Client: The target is a NUDIX hydrolase from a Methanomicrobiales archaeon.

Target sequence: MIPGEVPMIPAARSRPVEYEARNILASGGYHASRFSGLCSPVNVVGFNTRDLLLVQVRRARKPPGSITEINARFRTDLDSLRKIGGPRYCRKELWLYNLQEGWRSFEVFPGGVMELPEPRTGGRWP

Starting binder: MSERERERRRKENDLVVKILIFALKIFVRELEKDPNLPEYIDVIEDLMEYLLKIAKYSSEEYRKRVRRAVERAEKVVERVKKKQ

In silico complex, binder last:
């Protein structure tokens, strides 16, 4: 067993990073909570007076590169998130954690993704 | 539309409804804790309207859950509006 890495069932592997994502949103002024559910396209739900955030949280063992690569690697997950409807202020985001790079977050649209700055994903803007 | 496709769409819609009921309950709870947050009322009302719209495509279980959640949300919003 590699030090610092423990074999886990698939659902349990994302759980620690889901708590961290929830905490990041909370520190940024969102009312945030984990959404329980195995294989759910939404792992964290965040709210403030402007946004309803439906957040898909994923851990990438290999550092993801370009937007093109992210769309390809997470296509099925992104498509599942895209299918969720909502009122017009509902925003859908993909948050990727990688041990070397930390968090990267993306707004998810029907035809693509757009990378967001770290402060934006925490609910804080200059 | 085939029976299989109709059942799949119902299950997908139930998941959306489950997620949005969860969101609605959190907003309502926060408004109850601090009635001086009237800006949440617009969000709550929009979410209730959306939930009622999509609930007709949900299973009977989730239609009932939507109705109960919306009824509670309506009562909380009414109380807050009257105290303002």
């Amino acid at each position: 067993m590699i030090p610092g890495e423990v074999p886990m069932i698939p659902a349990a592997r994302s759980r620690p990073v889901e708590y961290e994502a929830r905490n990041i949103l909370a520190s940024g002024g969102y009312h945030a909570s984990r959404f329980s559910g195995l294989c759910s396209p939404v792992n964290v739900v965040g709210f403030n007076t402007r946004d309803l955030l439906l957040v898909q949280v994923r851990r990438a063992r290999k550092p993801p590169g370009s937007i093109t690569e992210i769309n390809a690697r997470f296509r099925t997950d992104l498509d599942s998130l895209r299918k969720i409807g909502g009122p017009r202020y509902c925003r859908k985001e993909l948050w990727l954690y990688n041990l070397q790079e930390g968090w990267r977050s993306f707004e998810v649209f029907p035809g693509g993704v757009m990378e967001l700055p770290e402060p934006r994903t925490g609910g804080r803007w200059p | 539309m085939s029976e299989r496709e109709r059942e799949r769409r119902r299950k997908e819609n139930d998941l959306v409804v489950k997620i949005l009921i969860f969101a609605l309950k959190i907003f309502v709870r926060e408004l109850e804790k601090d009635p001086n947050l009237p800006e949440y009322i617009d969000v709550i009302e929009d979410l209730m309207e959306y939930l009622l719209k999509i609930a007709k495509y949900s299973s009977e279980e989730y239609r009932k859950r939507v109705r109960r959640a919306v009824e509670r949300a309506e009562k909380v919003v009414e109380r807050v509006k009257k105290k303002q």

Consultant: Every structure and outcome here is a prediction, and none rests on a binding measurement.

Client: The first candidate changes the binder with E30V and V43P. What happens?

Consultant: E30 rests against target H31, while V43 meets target Y89 and hydrogen-bonds to it through the backbone. Predicted affinity increases greatly, making this the running best. V30 keeps H31 and adds target F47, and P43 retains both interactions with Y89. Binder A23 also gains target L52, and binder Y40 gains target F47 and N48. Valine may suit the aromatic surface and proline may settle the second helix, but their effects can't be separated.

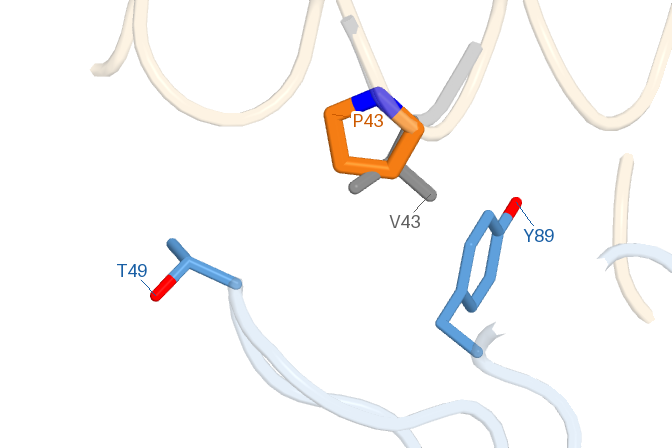
V43P beside target T49 and Y89, with the old side chain gray, the new one orange and target residues blue. Dashes in these pictures mark polar contacts in a single prediction; the discussion ignores those that don't recur across predictions.

Client: What about I26L, V30E and R79E?

Consultant: I26 touches target F47, V30 touches target H31 and F47, and R79, in the third helix, has no lasting contact. Predicted affinity is about the same, so the running best stands. L26 adds target S33 and V45, and E30 adds a hydrogen bond to H31, without any net benefit.

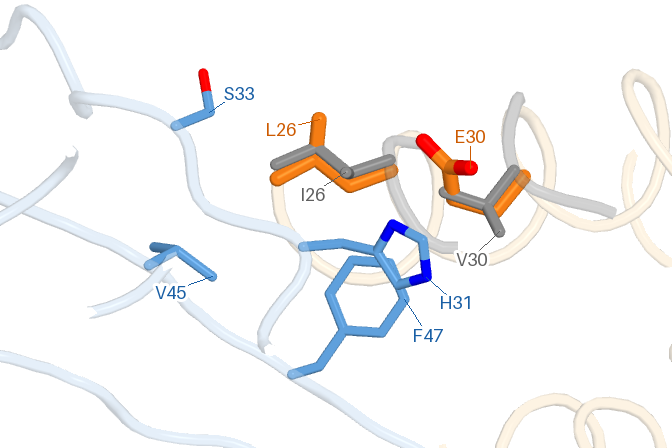
I26L and V30E with target H31, S33, V45 and F47.

Client: And L15I alone?

Consultant: L15, in the first helix, lies against target P41. Predicted affinity decreases. Isoleucine only grazes the proline, so branching near the backbone probably fits this spot less well.

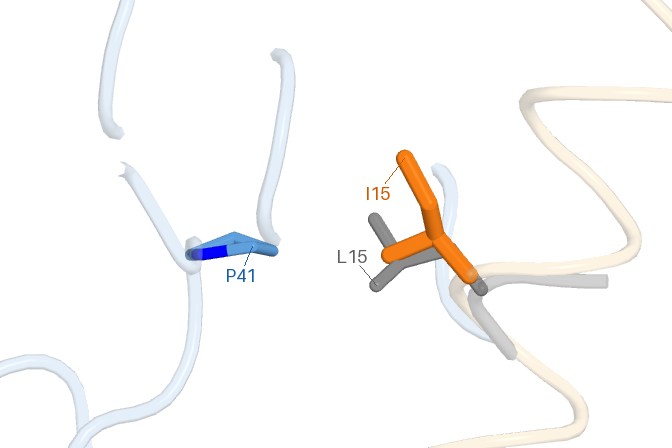
L15I beside target P41.

Client: How do L15A, K18R and E39G fare?

Consultant: The original residues meet target P41, F35 and T49, respectively. This candidate has lower predicted affinity. R18 still reaches F35, but A15 loses its contact and G39 hardly reaches T49. Lost packing from the shortened side chains is a plausible cause.

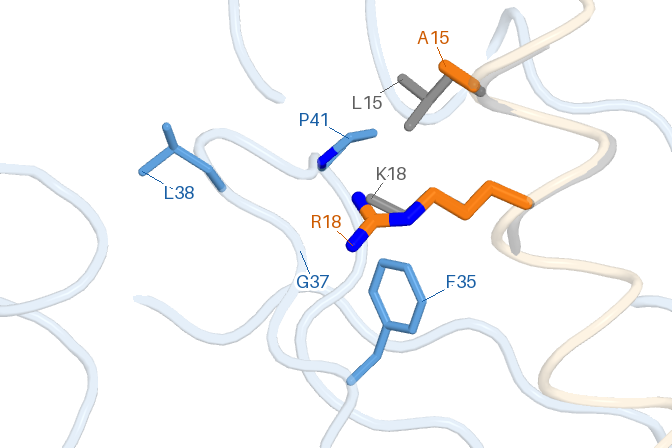
K18R and L15A near target F35 and P41.

Client: What do I19H and F22I do?

Consultant: I19 contacts target F35 and V42, while F22 spans target S33, R34, F35 and V45. Predicted affinity decreases sharply, and the binder can't be placed reliably. A polar residue at 19, the missing ring at 22, or both may disrupt a central hydrophobic patch.

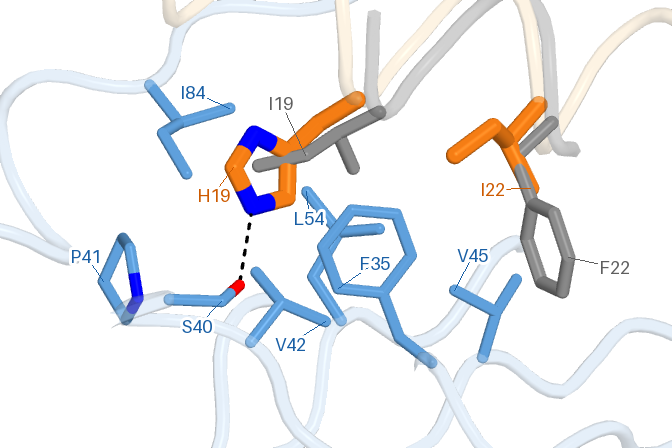
I19H and F22I with target F35, V42, V45 and L54.

Client: How about I26M?

Consultant: I26 sits on target F47. With methionine, predicted affinity is higher, and the change joins the running best. M26 keeps F47 and extends to A32, S33 and V45 on the target's strands. Its long, flexible chain probably fills this surface better, reaching A32 where the earlier leucine does not.

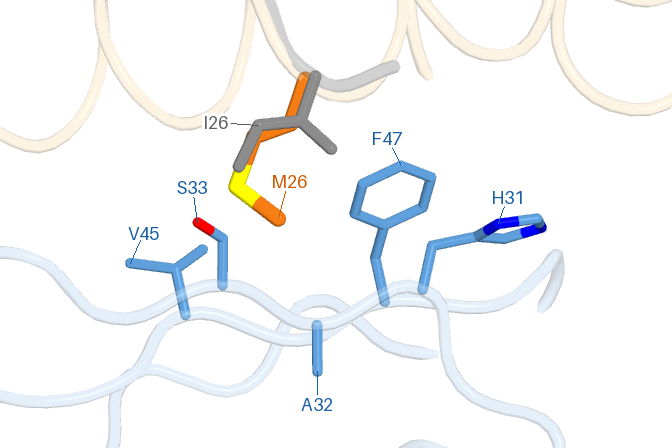
I26M among target A32, S33, V45 and F47.

Client: What follows from L15F, L20I and E39D?

Consultant: L15 meets target P41, L20 skims target L52, L54, G85 and G86, and E39 meets target T49. Predicted affinity is far lower. F15 and D39 keep their partners, while I20 skims only G85. Binder F22 loses target R34, though binder I19 gains target I84. The new shapes at 15 and 20 may shift the first helix, but the contacts hardly explain so large a loss.

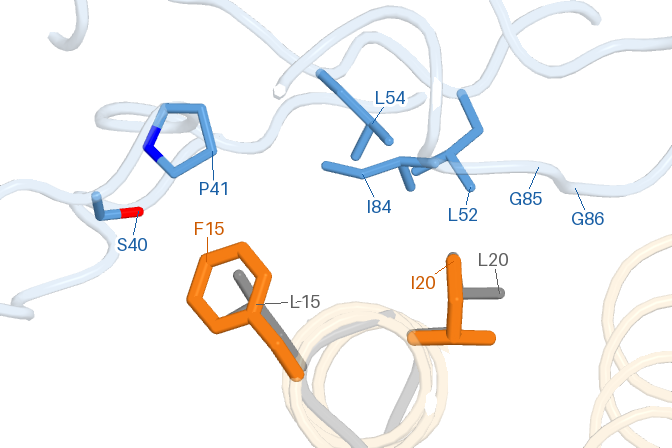
L15F and L20I near target P41, L52, L54 and G85.

Client: And V16I with Y50R?

Consultant: V16 touches target I84. Y50 lies along the target's G85, G86 and P87 loop, hydrogen-bonding to the G86 backbone. Predicted affinity is essentially unchanged, and neither change is kept. I16 retains I84, while R50 loses P87 and bonds to the G85 backbone instead. Arginine may substitute adequately because it too is long and donates hydrogen bonds.

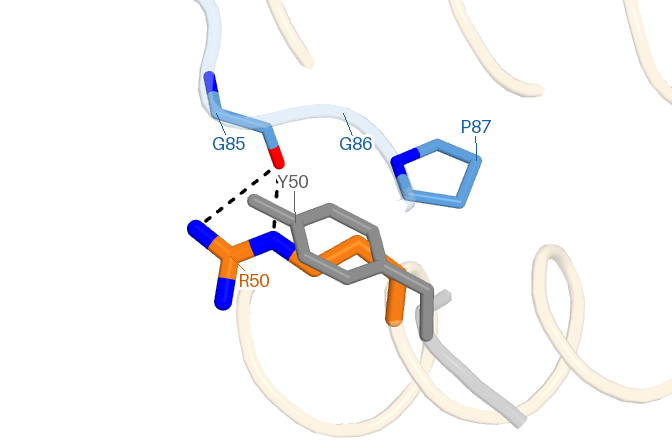
Y50R beside target G85, G86 and P87.

Client: What about I19W, L20S and F22V?

Consultant: I19 contacts target F35, V42 and L54. L20 brushes target L52, L54, G85 and G86, and F22 covers target S33 to F35 and V45. There is a large decrease in predicted affinity, with no dependable binding arrangement. Tryptophan may crowd the interface while serine and valine remove hydrophobic bulk, although no single change can be blamed.

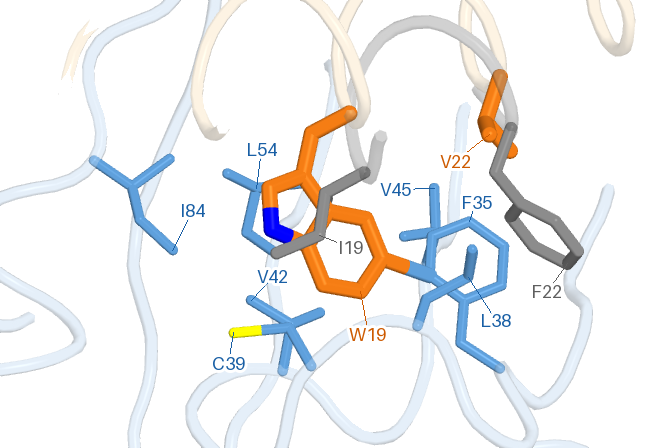
I19W and F22V with target F35, V42, V45 and L54.

Client: Does K18M make a difference?

Consultant: K18 leans on target F35. Predicted affinity stays about level, so lysine remains. M18 also meets F35, and binder L15 and I19 gain target I84. The ring probably needs only a nonpolar stretch of side chain, which both residues offer.

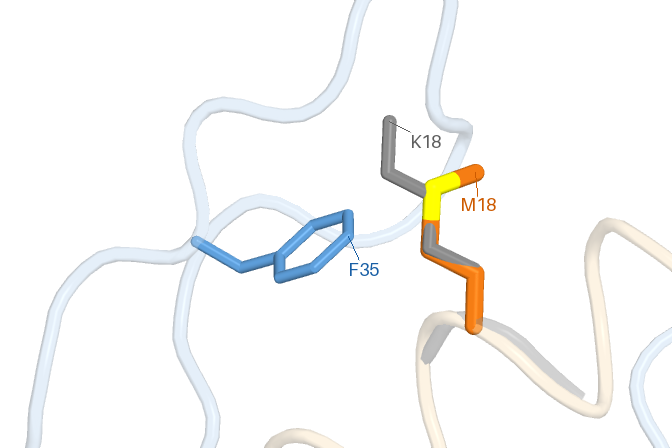
K18M beside target F35.

Client: How do R4E, F27R and D46E turn out?

Consultant: R4 has no stable partner on the target, F27 touches target F47, and D46 touches target Y89. Together the changes lower predicted affinity. E46 keeps Y89, and R27 meets F47 and Y89 while hydrogen-bonding to the backbone of target N48 and D51. Binder Y40 loses N48. Partly burying arginine's charge may cost more than its bonds return.

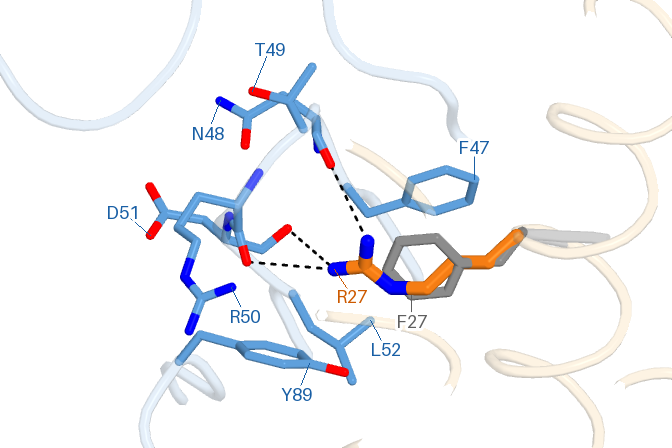
F27R among target F47, N48, D51 and Y89.

Client: And L15Q, F27L and Y40A?

Consultant: L15 meets target P41 and F27 meets target F47. Y40 hydrogen-bonds to target H31 and lies against target F47, N48 and T49. Predicted affinity comes out much lower. Q15 and L27 keep their partners, but A40 trades all of tyrosine's for target W125. Removing both aromatic rings near F47 may matter, as may polarity at 15.

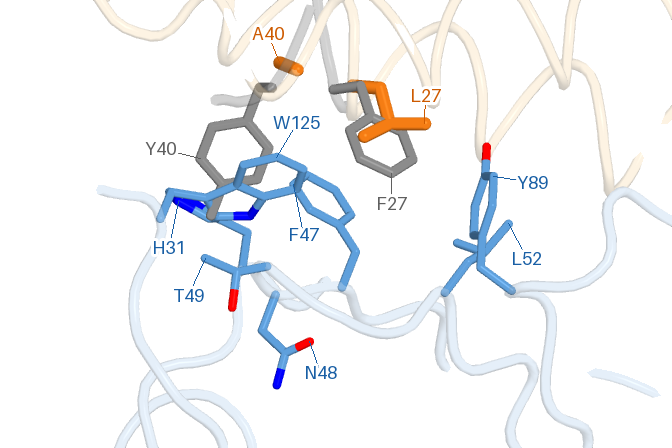
Y40A and F27L with target H31, F47, T49 and W125.

Client: What happens with V16T, F27H and L37A?

Consultant: V16 contacts target I84, F27 contacts target F47, and L37, in a loop, has no regular target contact. Predicted affinity increases, and all three changes enter the running best. T16 hydrogen-bonds to the backbone of target G85, while H27 keeps F47 and bonds to target Y89. Binder L15 and I19 gain I84, binder Y40 settles against target H31, and binder D46 loosens from Y89. The new bonds or the adjusted packing could be responsible.

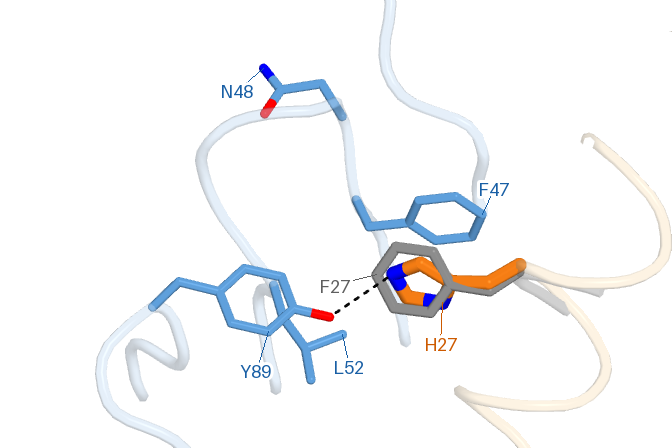
F27H near target F47 and Y89.

Client: What does E12I do?

Consultant: E12 forms a salt bridge with target K83. Predicted affinity hardly moves, and the running best is retained. I12 rests against K83, and binder T16 gains target I84. Nonpolar contact may make up for the lost charge pair.

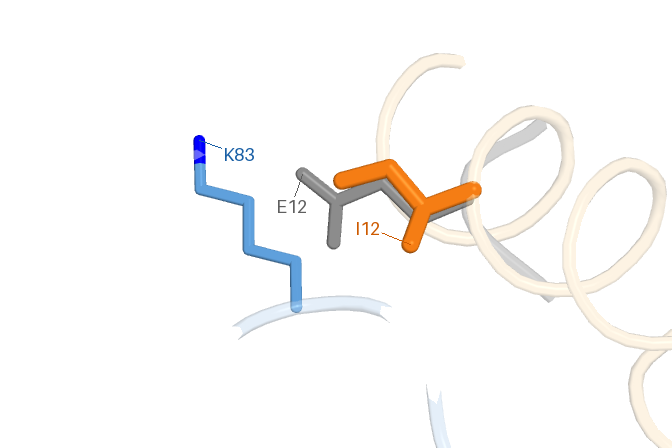
E12I beside target K83.

Client: How about Y40K with D46E?

Consultant: Y40 bonds to target H31 and covers it along with target F47, N48 and T49, while D46 only grazes target P87 and Y89. Predicted affinity is similar, so neither is adopted. K40 just brushes H31 and T49, binder E39 loses T49, and E46 rests more fully on P87 and Y89. Either glutamate compensates, or tyrosine matters less than its contacts suggest.

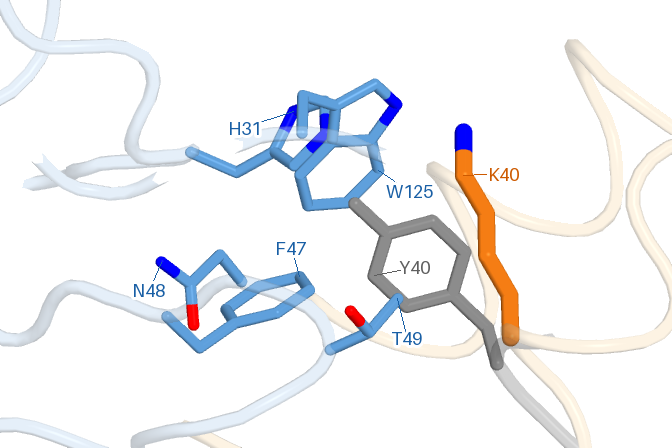
Y40K with target H31, F47, N48 and T49.

Client: And E12D with E39D?

Consultant: E12 pairs with target K83, and E39 touches target T49. No real change in predicted affinity results, and both glutamates stay. The shorter D12 scarcely reaches K83, while D39 keeps T49. This again suggests that the salt bridge contributes little.

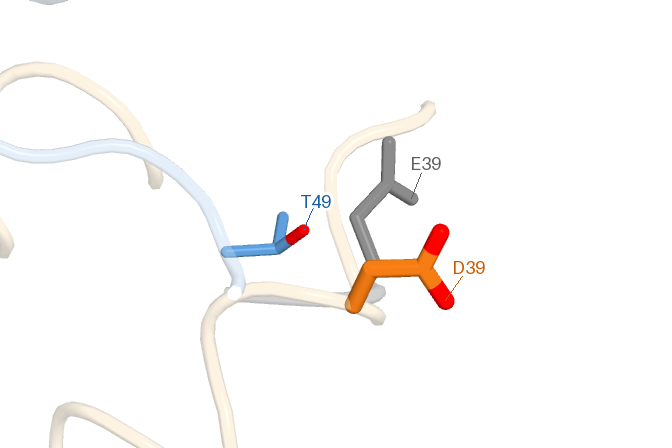
E39D beside target T49.

Client: What comes of A23I, P43M and Y50Q?

Consultant: A23 meets target L52, P43 meets target T49 and Y89, and Y50 lines target G85 to P87, bonding to the G86 backbone. Predicted affinity decreases. I23 adds target V45 and M43 adds a backbone bond to Y89, but Q50 merely touches G86. Binder T16 and H27 lose their hydrogen bonds to the target, and binder I19 loses target L54. Bulk at 23 may push the first helix outward, and glutamine may cover the loop poorly.

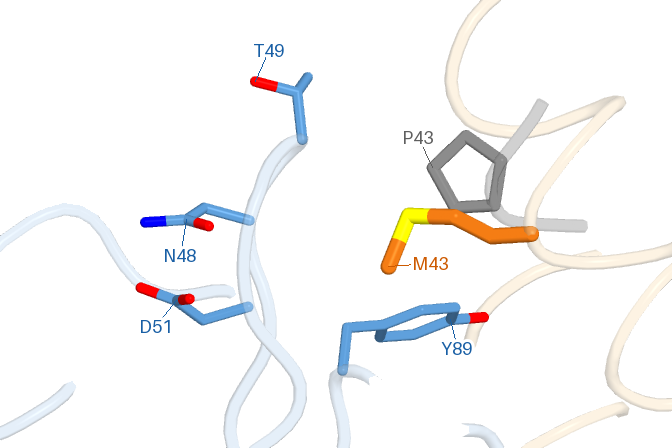
P43M near target T49 and Y89.

Client: What does the reversal H27F show?

Consultant: H27 touches target F47 and hydrogen-bonds to target Y89. Predicted affinity is about equal, so histidine stays. F27 keeps F47 without the bond, and binder P43 loses target T49. Either ring seems sufficient, which suggests that the earlier gain owes more to V16T, L37A or both.

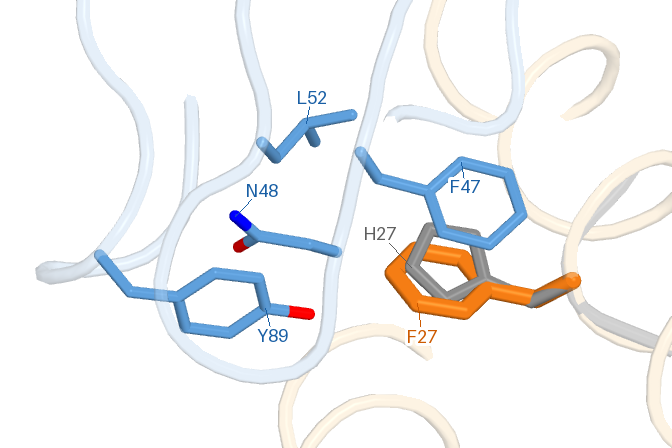
H27F near target F47 and Y89.

Client: Which design is best overall?

Consultant: It carries V16T, I26M, F27H, E30V, L37A and V43P. Its predicted affinity is far higher than the starting binder's, and its interface is modelled with confidence.

Final binder: MSERERERRRKENDLTVKILIFALKMHVRVLEKDPNAPEYIDPIEDLMEYLLKIAKYSSEEYRKRVRRAVERAEKVVERVKKKQ

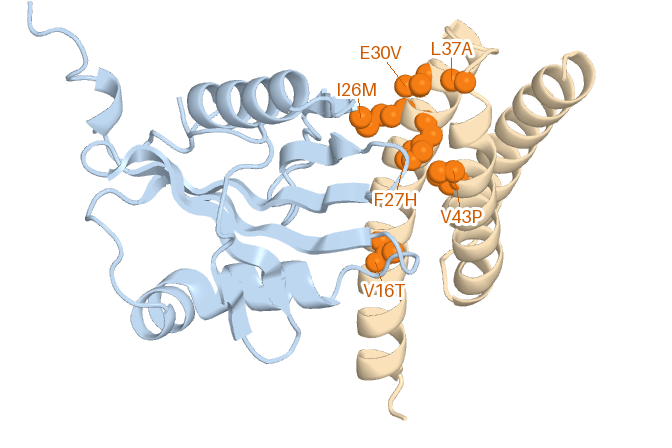
The whole final complex, with the target pale blue, the binder pale orange and side chains that differ from the start as orange spheres.

Client: So what does this target want from a binder?

Consultant: The predictions favor a closely fitted, largely hydrophobic helix face over target F35, P41, V42, V45 and F47. On the binder, the clearest preferences are leucine over isoleucine at 15 and methionine over isoleucine at 26. Evidence from combined changes supports a medium-sized aliphatic residue at 19, an aromatic at 22, a small residue at 23, and valine at 30 together with proline at 43. At 27, either histidine or phenylalanine serves.

Around that core, the favored design offers hydrogen bonds from T16 and Y50 to the backbone of target G85 and G86, and lays Y40 against target H31 and F47. Binder positions 12 and 18 look tolerant. The predictions argue against replacing I19 and F22 together or disturbing L15, and less directly against arginine at 27 or bulk at 23. Extra contacts alone do not ensure higher predicted affinity.